Tuning a minibinder against a pentatricopeptide repeat protein

The starting design was a 76-residue helical minibinder that laid its third and fourth helices against a largely helical piece of a pentatricopeptide repeat-containing protein from rosids. Every structure and outcome described here was predicted by computer, and none was tested in the laboratory.

Target: MVCRLSTRLLNICIASLCRAHRLDKAETVIADSIRLGILPDAVTCNNLIDAYCQLVGVDAAYHVLDRMREAGISPDVVSYNSLMAGAAMERLLPLLQGLFEEMCQKDIHPDVWSFNTLMLVSSNQGNRMTPIRSFGIL

Starting design: SVAERLRERIRRAKNPRFKRLLRRLEDAVERSEDGSEEAQEEIEDTFHELFDLFDANPDLFSLVMDAFYIVAFTPN

The predicted pose of the binder on its target:
Amino acid sequence: MVCRLSTRLLNICIASLCRAHRLDKAETVIADSIRLGILPDAVTCNNLIDAYCQLVGVDAAYHVLDRMREAGISPDVVSYNSLMAGAAMERLLPLLQGLFEEMCQKDIHPDVWSFNTLMLVSSNQGNRMTPIRSFGIL
Amino acid sequence: SVAERLRERIRRAKNPRFKRLLRRLEDAVERSEDGSEEAQEEIEDTFHELFDLFDANPDLFSLVMDAFYIVAFTPN
Repeated sequence: MVCRLSTRLLNICIASLCRAHRLDKAETVIADSIRLGILPDAVTCNNLIDAYCQLVGVDAAYHVLDRMREAGISPDVVSYNSLMAGAAMERLLPLLQGLFEEMCQKDIHPDVWSFNTLMLVSSNQGNRMTPIRSFGIL
Repeated sequence: SVAERLRERIRRAKNPRFKRLLRRLEDAVERSEDGSEEAQEEIEDTFHELFDLFDANPDLFSLVMDAFYIVAFTPN
């Protein structure tokens, strides 16, 4: 059994690779960690989700969430907030709303950041995404 | 051992800051063998600095990753 220190070091490395936009290397390091018995955790996956949202697109980031679940790593509010931020950045309001609903359906409680993201998209001037104008949540 | 492998990299290191960080890392690794929580925190702090150095000096990528694999992926 590998120690928790190695998982912490993995996460330090992955965060740095994500900042450097080296997603290909980050994926390689994660694959190596799994092969060597060092288990990635939700922090590992959330770093990737955020990086994919910024560098590739929210659809690619959602596939990371799927892989997270397939690996037995439970998504958390950070996972969904990252995806929601990606959807908001791409101005995909139906996707943003769908992600929020999925989070709630999976008993992952929204936080202040979750609601602020919904509000920011709804207050965007001159866009065609006003369908969430009926929200009253803050 | 992890320490012996790090000492080899220290001997070959050319970047002065990288070499200094590897010495800190090697020392912390040796102290962590006694279960010191403070040494474990120093390992993490040193890797934060190593990755910051890589951010500023991309040519150090393979050297920083080599140190990472030595420390993080060596079984207990």

Binder residues F47, F51 and F68 covered a nonpolar stripe formed by target L9, L10, I12 and C13, while binder Y69 and F73 reached the target helix running through V29 to L36. At the edges, binder E44 and D55 formed salt bridges with target R8 and R19. Each variant below carried mutations in the binder and was compared with the working design, the best one found up to that point.

The first variant combined E44→S, D55→S and Y69→L. E44 and D55 had supplied those salt bridges, and Y69 had lain against target V29 and hydrogen-bonded to target D32. Predicted affinity decreased sharply, and the model could not place the binder with confidence. Serine has no charge and leucine no hydroxyl, so the combined loss of polar anchors was a plausible cause.

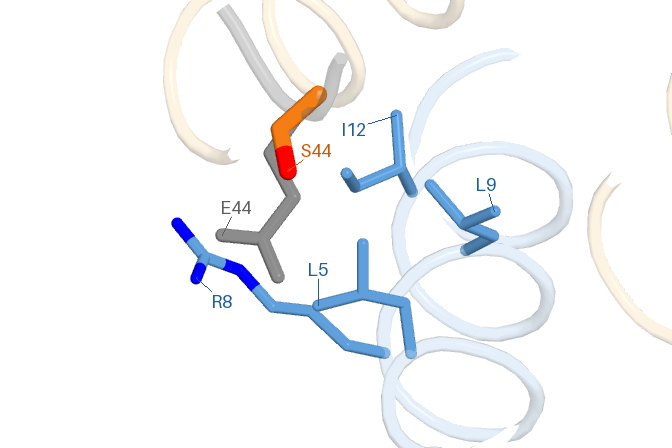
E44→S beside target L5, R8, L9 and I12, with the old side chain in gray, the new one in orange and target residues in blue. These views use one predicted model apiece and draw its polar contacts as dashes; the text goes by what most predictions agree on, which may be fewer bonds.

Next came F51→L, A72→I and N76→S. F51 had covered target I12, C13 and S16, A72 had touched target L9 and made a backbone hydrogen bond to target S6, and N76 had no stable partner. This was a much poorer predicted binder. L51 kept the same neighbors, while I72 reached target I38 but lost the hydrogen bond. Leucine may have covered the stripe less fully, or the bulkier isoleucine may have displaced the backbone.

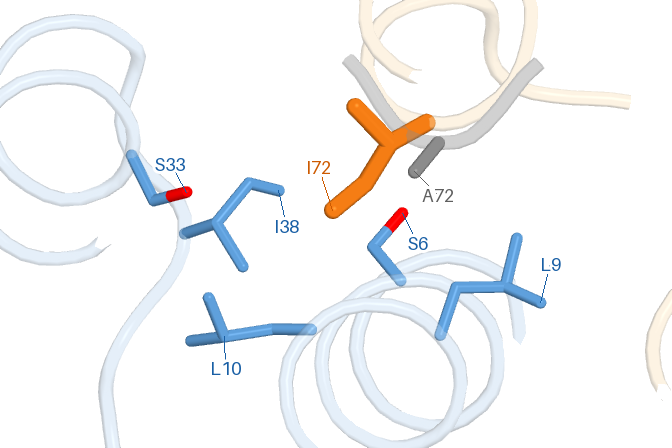
A72→I near target S6, L9, L10, S33 and I38.

F68→H and A72→V altered the ring resting on target L9, L10 and C13 and the alanine beside target S6 and L9. Predicted binding was essentially unchanged. H68 stayed against target C13 and hydrogen-bonded to the backbone of target L9, and V72 touched L9 without bonding to S6. The new bond may have offset the losses, but the working design stayed as it was.

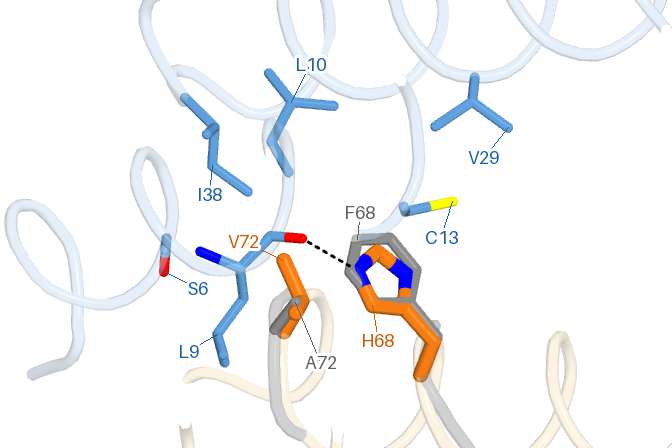
F68→H and A72→V among target S6, L9, L10, C13, V29 and I38.

In another variant, F68→K was paired with I43→V. Both original side chains had touched target L9. The calculation strongly disfavored the pair and gave no reliable binding mode. Burying a charged lysine against leucines is costly, which made it the likelier culprit, although the shorter valine could have contributed.

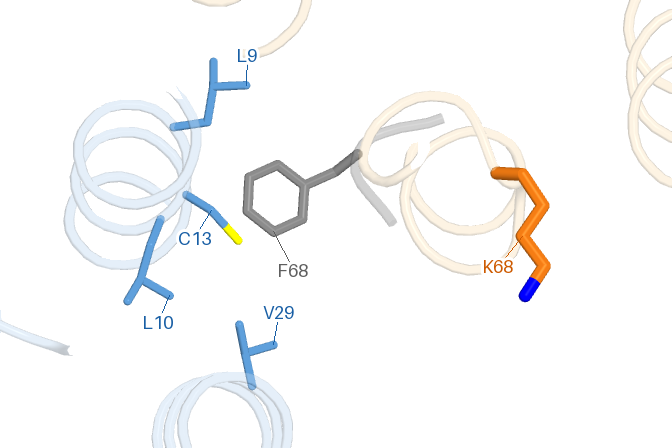
F68→K near target L9, L10, C13 and V29, with the variant laid onto the earlier design's pose.

F51→I and F68→Y changed both rings flanking target C13. Predicted binding was greatly reduced. Y68 kept the phenylalanine's contacts and added target V29, whereas I51 lost touch with target I12. This pointed toward position 51, where a short, branched side chain probably could not span the same surface as a ring.

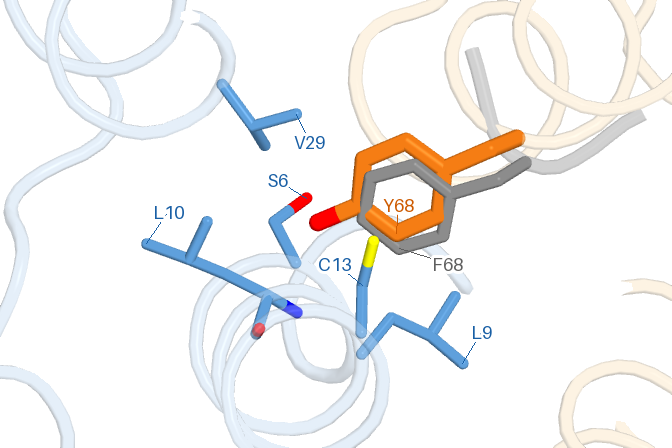
F68→Y with target S6, L9, L10, C13 and V29.

The following variant carried F47→Y, F54→H and V71→I. F47 had rested on target L9, F54 had met target A20, and V71 had only grazed target L9. Predicted affinity fell steeply. Y47 stayed on L9, H54 hydrogen-bonded to target S16, and I71 met target R4, which gained other partners too. However, binder I43 lost target L9, F68 lost target L10, and A72 lost its bond to target S6. New peripheral contacts apparently did not pay for a loosened center.

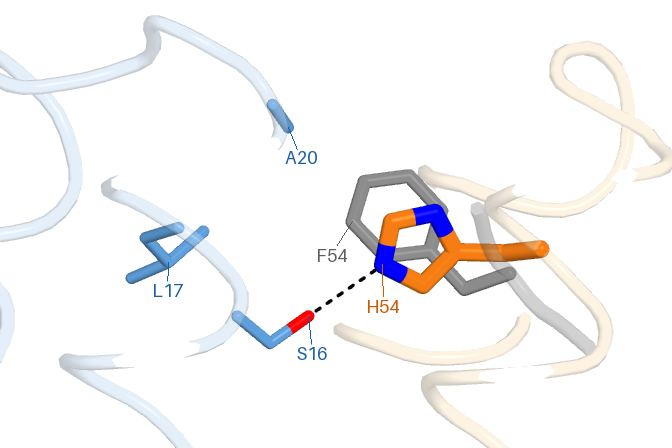
F54→H beside target S16, L17 and A20.

F51→I was then tried with F61→H and N76→D. F51 had spanned the stripe, F61 had nestled among target L17, R22 and K25, and N76 had been free. The result was a far poorer predicted binder. Its pose shifted, I51 lost target C13, and H61 merely brushed target A20. D76 formed a salt bridge with target R4, but this seemed too little to make up for replacing both phenylalanines.

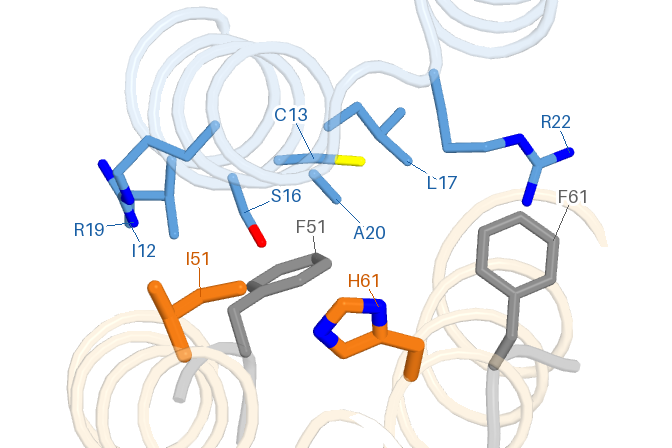
F51→I and F61→H along target I12, C13, S16, L17, R19, A20 and R22.

D55→L, F68→Y and N76→Q together changed the acid paired with target R19, the ring on target L9, L10 and C13, and the unengaged last residue. Predicted affinity increased, and this variant became the working design. L55 lay against target R19 and A20, Y68 held target L9 and C13, and Q76 reached target V2. An arginine has a nonpolar stem, so leucine may have gained more by covering it than aspartate had from an exposed salt bridge. No single mutation could be credited, though tyrosine at 68 was evidently acceptable with F51 intact.

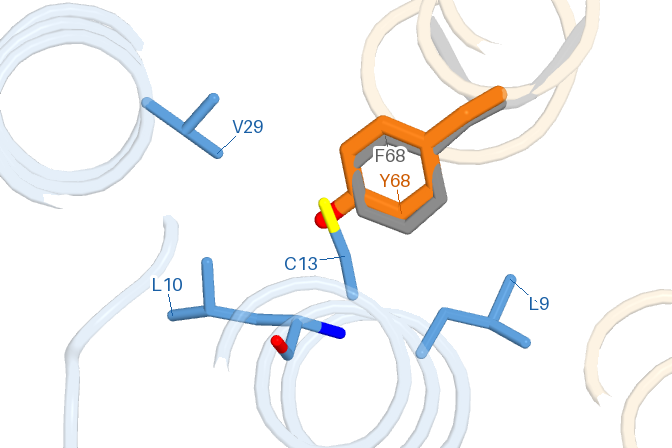
F68→Y next to target L9, L10, C13 and V29.

On that background came S32→D and H48→Q. Binder S32, in the second helix, had skimmed target M1, and H48 had leaned on target I12. Predicted binding was improved, and both mutations were carried forward into the new working design. Binder D32 formed a salt bridge with target R4, and Q48 kept the contact with I12. Binder Q40, E44 and D45 also gained polar links to target R4, S6 and R8, respectively, while a few contacts lapsed, including binder D52 with target R19. A better fit to the target's positively charged N-terminal region may have explained the gain.

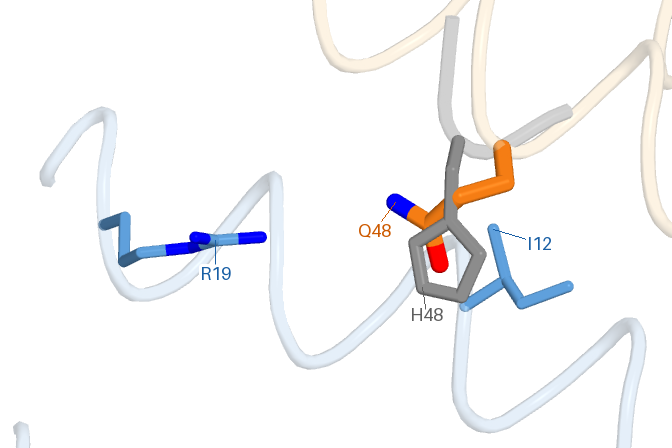
H48→Q with target I12 and R19.

Q48→E and F51→M then changed two side chains that shared target I12. The calculation disfavored this variant. E48 added a salt bridge with target R8, but M51 lost I12, and binder Y68 and A72 lost hydrogen bonds to the target backbone. Flexible methionine was probably an incomplete substitute for the flat ring.

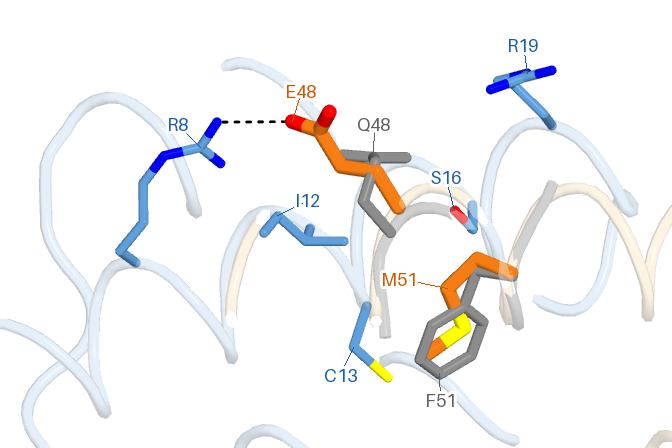
F51→M and Q48→E near target R8, I12, C13, S16 and R19.

Another variant joined V29→T, F47→Y and F73→M. Binder V29 had lightly touched target R4, F47 had sat on target L9, and F73 had fitted among target L5, D32, S33 and L36. Predicted binding was severely reduced, and no dependable pose emerged. Both variants containing Y47 had now fared badly, hinting that a hydroxyl was unwelcome there, though losing the ring at 73 could equally have been responsible.

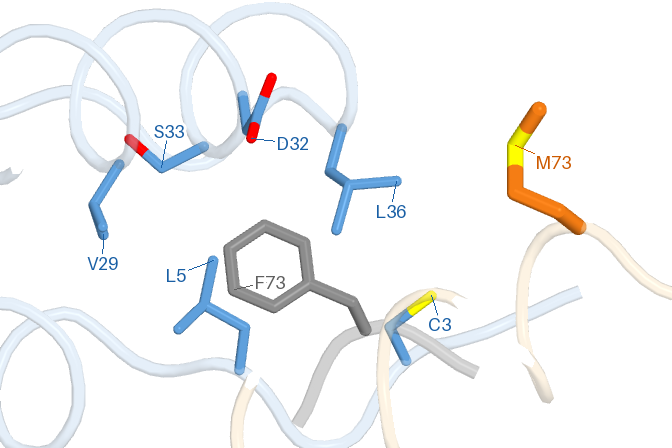
F73→M near target C3, L5, V29, D32, S33 and L36, with the variant laid onto the earlier design's pose.

F73→W was combined with D45→T and Q76→V. Besides the contacts of F73, this changed an acid paired with target R8 and a glutamine that hydrogen-bonded to target V2 and R4. Predicted affinity decreased. W73 hydrogen-bonded to target S33 but left target L5, T45 had no lasting partner, and V76 kept only a nonpolar contact with target V2. Binder Q40 and E44 also lost hydrogen bonds, so a weaker hold on the target's N-terminal region was a reasonable explanation.

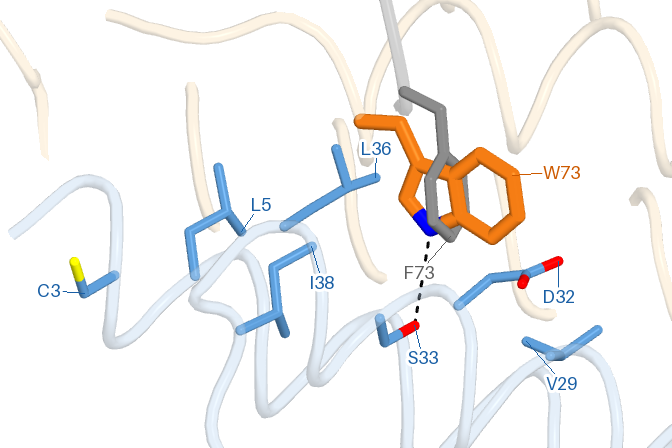
F73→W among target C3, L5, V29, D32, S33, L36 and I38.

F51→N, Y68→F and F73→Y altered three aromatic residues. F51 had covered target I12, C13 and S16, Y68 had hydrogen-bonded to the backbone of target L9, and F73 had lain between target L5 and L36. The calculation strongly disfavored the combination. N51 hydrogen-bonded to target S16 and the backbone of I12, and Y73 to the backbone of target V29, while F68 kept only nonpolar contacts. The new bonds probably could not replace the hydrophobic cover lost at position 51.

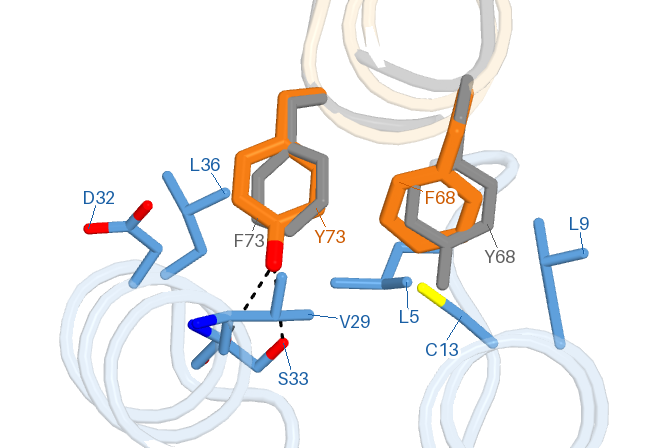
F73→Y and Y68→F with target L5, L9, C13, V29, D32, S33 and L36.

Three positions returned to their starting residues in D32→S, Y68→F and Q76→N. Binder D32 and Q76 had both engaged target R4, and Y68 had bonded to target L9. Predicted binding was about the same, so the working design was retained. Binder S32 still hydrogen-bonded to R4, F68 covered target L9, C13 and V29, and N76 made only glancing contacts. The earlier gains may therefore have owed more to the mutations at 55 and 48.

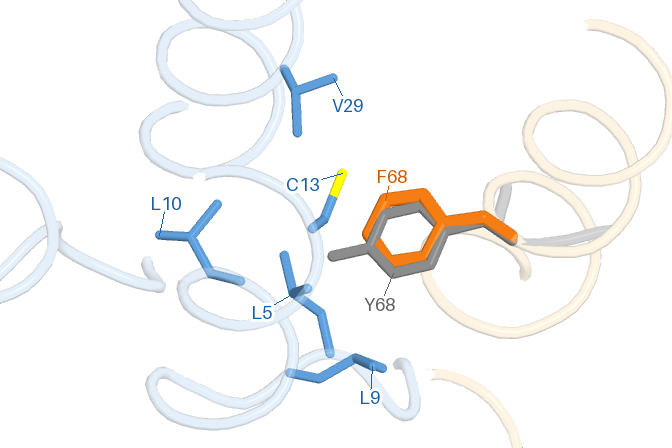
Y68→F beside target L5, L9, L10, C13 and V29.

D45→E, Y68→M and V71→Y came next. D45 had paired with target R8, Y68 had covered target L9 and C13, and V71 had brushed target R4. This was a poorer predicted binder. E45 lost the salt bridge despite keeping its charge, and M68 touched the target only lightly. Y71 reached target R4 and L9, but a ring there apparently did not compensate for the losses at 68 and 45.

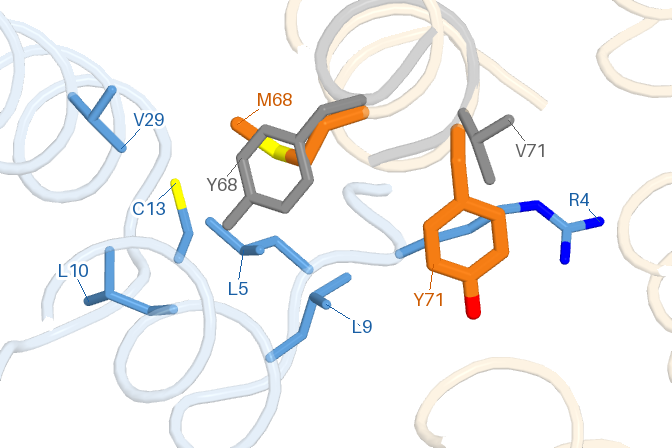
Y68→M and V71→Y near target R4, L5, L9, L10, C13 and V29.

A further variant carried F54→A, A72→N and Q76→N. F54 had touched target A20, A72 had made backbone hydrogen bonds with target R4 and L5, and Q76 had held target V2 and R4. Predicted affinity hardly moved, and the mutations were not kept. A54 lost contact, but binder F61 now reached target S16 and A20, perhaps filling in. N72 and N76 retained backbone bonds to target L5 and V2, which may have made their side chains less important.

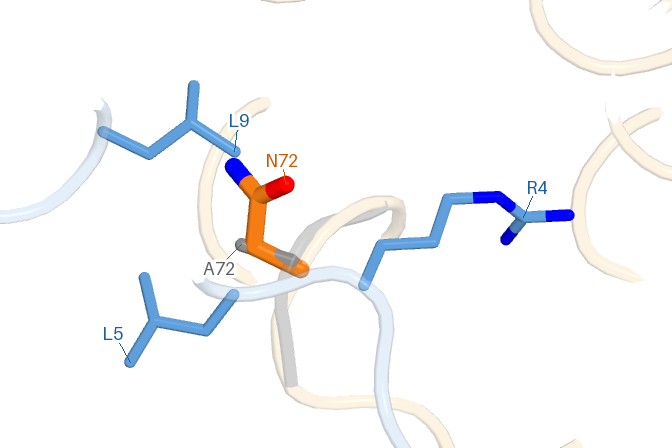
A72→N with target R4, L5 and L9.

Q48→G and Y68→F removed the side chain on target I12 and the hydroxyl next to target L9. Predicted binding was effectively unchanged, and the working design stood. G48 scarcely reached I12, while F68 remained on target L9 and C13. Neither the glutamine nor the hydroxyl appeared essential, suggesting that any earlier benefit at 48 came from removing histidine.

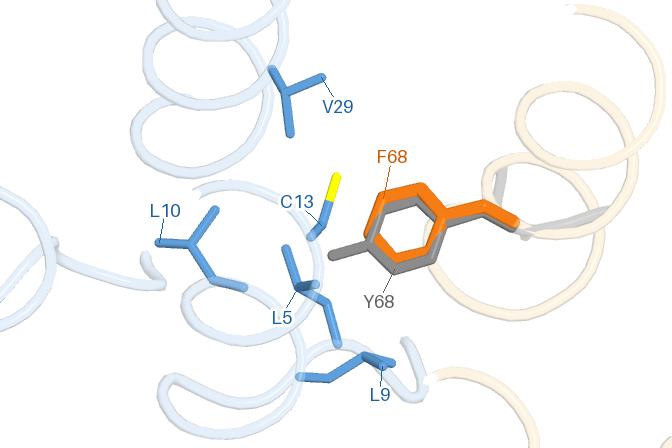
Y68→F among target L5, L9, L10, C13 and V29.

The best design overall carried S32→D, H48→Q, D55→L, F68→Y and N76→Q. It was a far better predicted binder than the starting design, and its interface was modelled with confidence.

Final design: SVAERLRERIRRAKNPRFKRLLRRLEDAVERDEDGSEEAQEEIEDTFQELFDLFLANPDLFSLVMDAYYIVAFTPQ

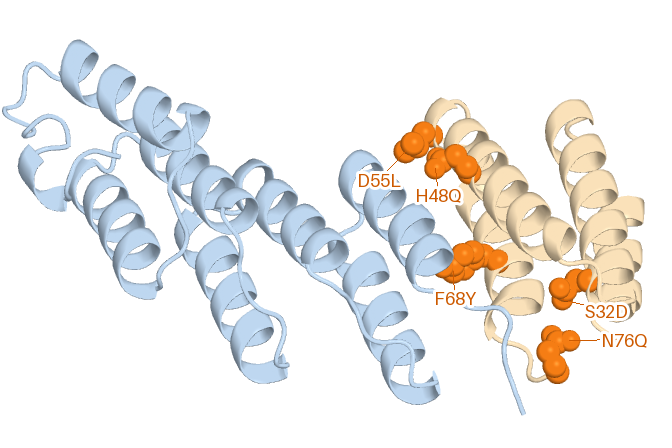
The whole final complex, with the target in pale blue, the binder in pale orange and side chains that differ from the start as orange spheres.

Taken together, the predictions favored aromatic cover over target L9, I12, C13 and S16. Every variant that replaced binder F51 did worse. Position 68 accepted phenylalanine, tyrosine or histidine, whereas variants with lysine or methionine there were disfavored. Phenylalanine also looked safest at binder positions 47, 61 and 73, as did tyrosine at 69, although these were only ever changed alongside other residues.

Around that core, the predictions favored leucine at binder position 55, against target R19 and A20, and acids at 44 and 45, facing target R8. The best design also met target R4 with binder D32, E33 and Q40, and held the target's N-terminal backbone through A72 and Q76. Binder positions 32, 48, 54, 72 and 76 tolerated some substitutions. What the predictions argued against was stripping several polar anchors at once, or giving up a central ring in exchange for an extra hydrogen bond or salt bridge.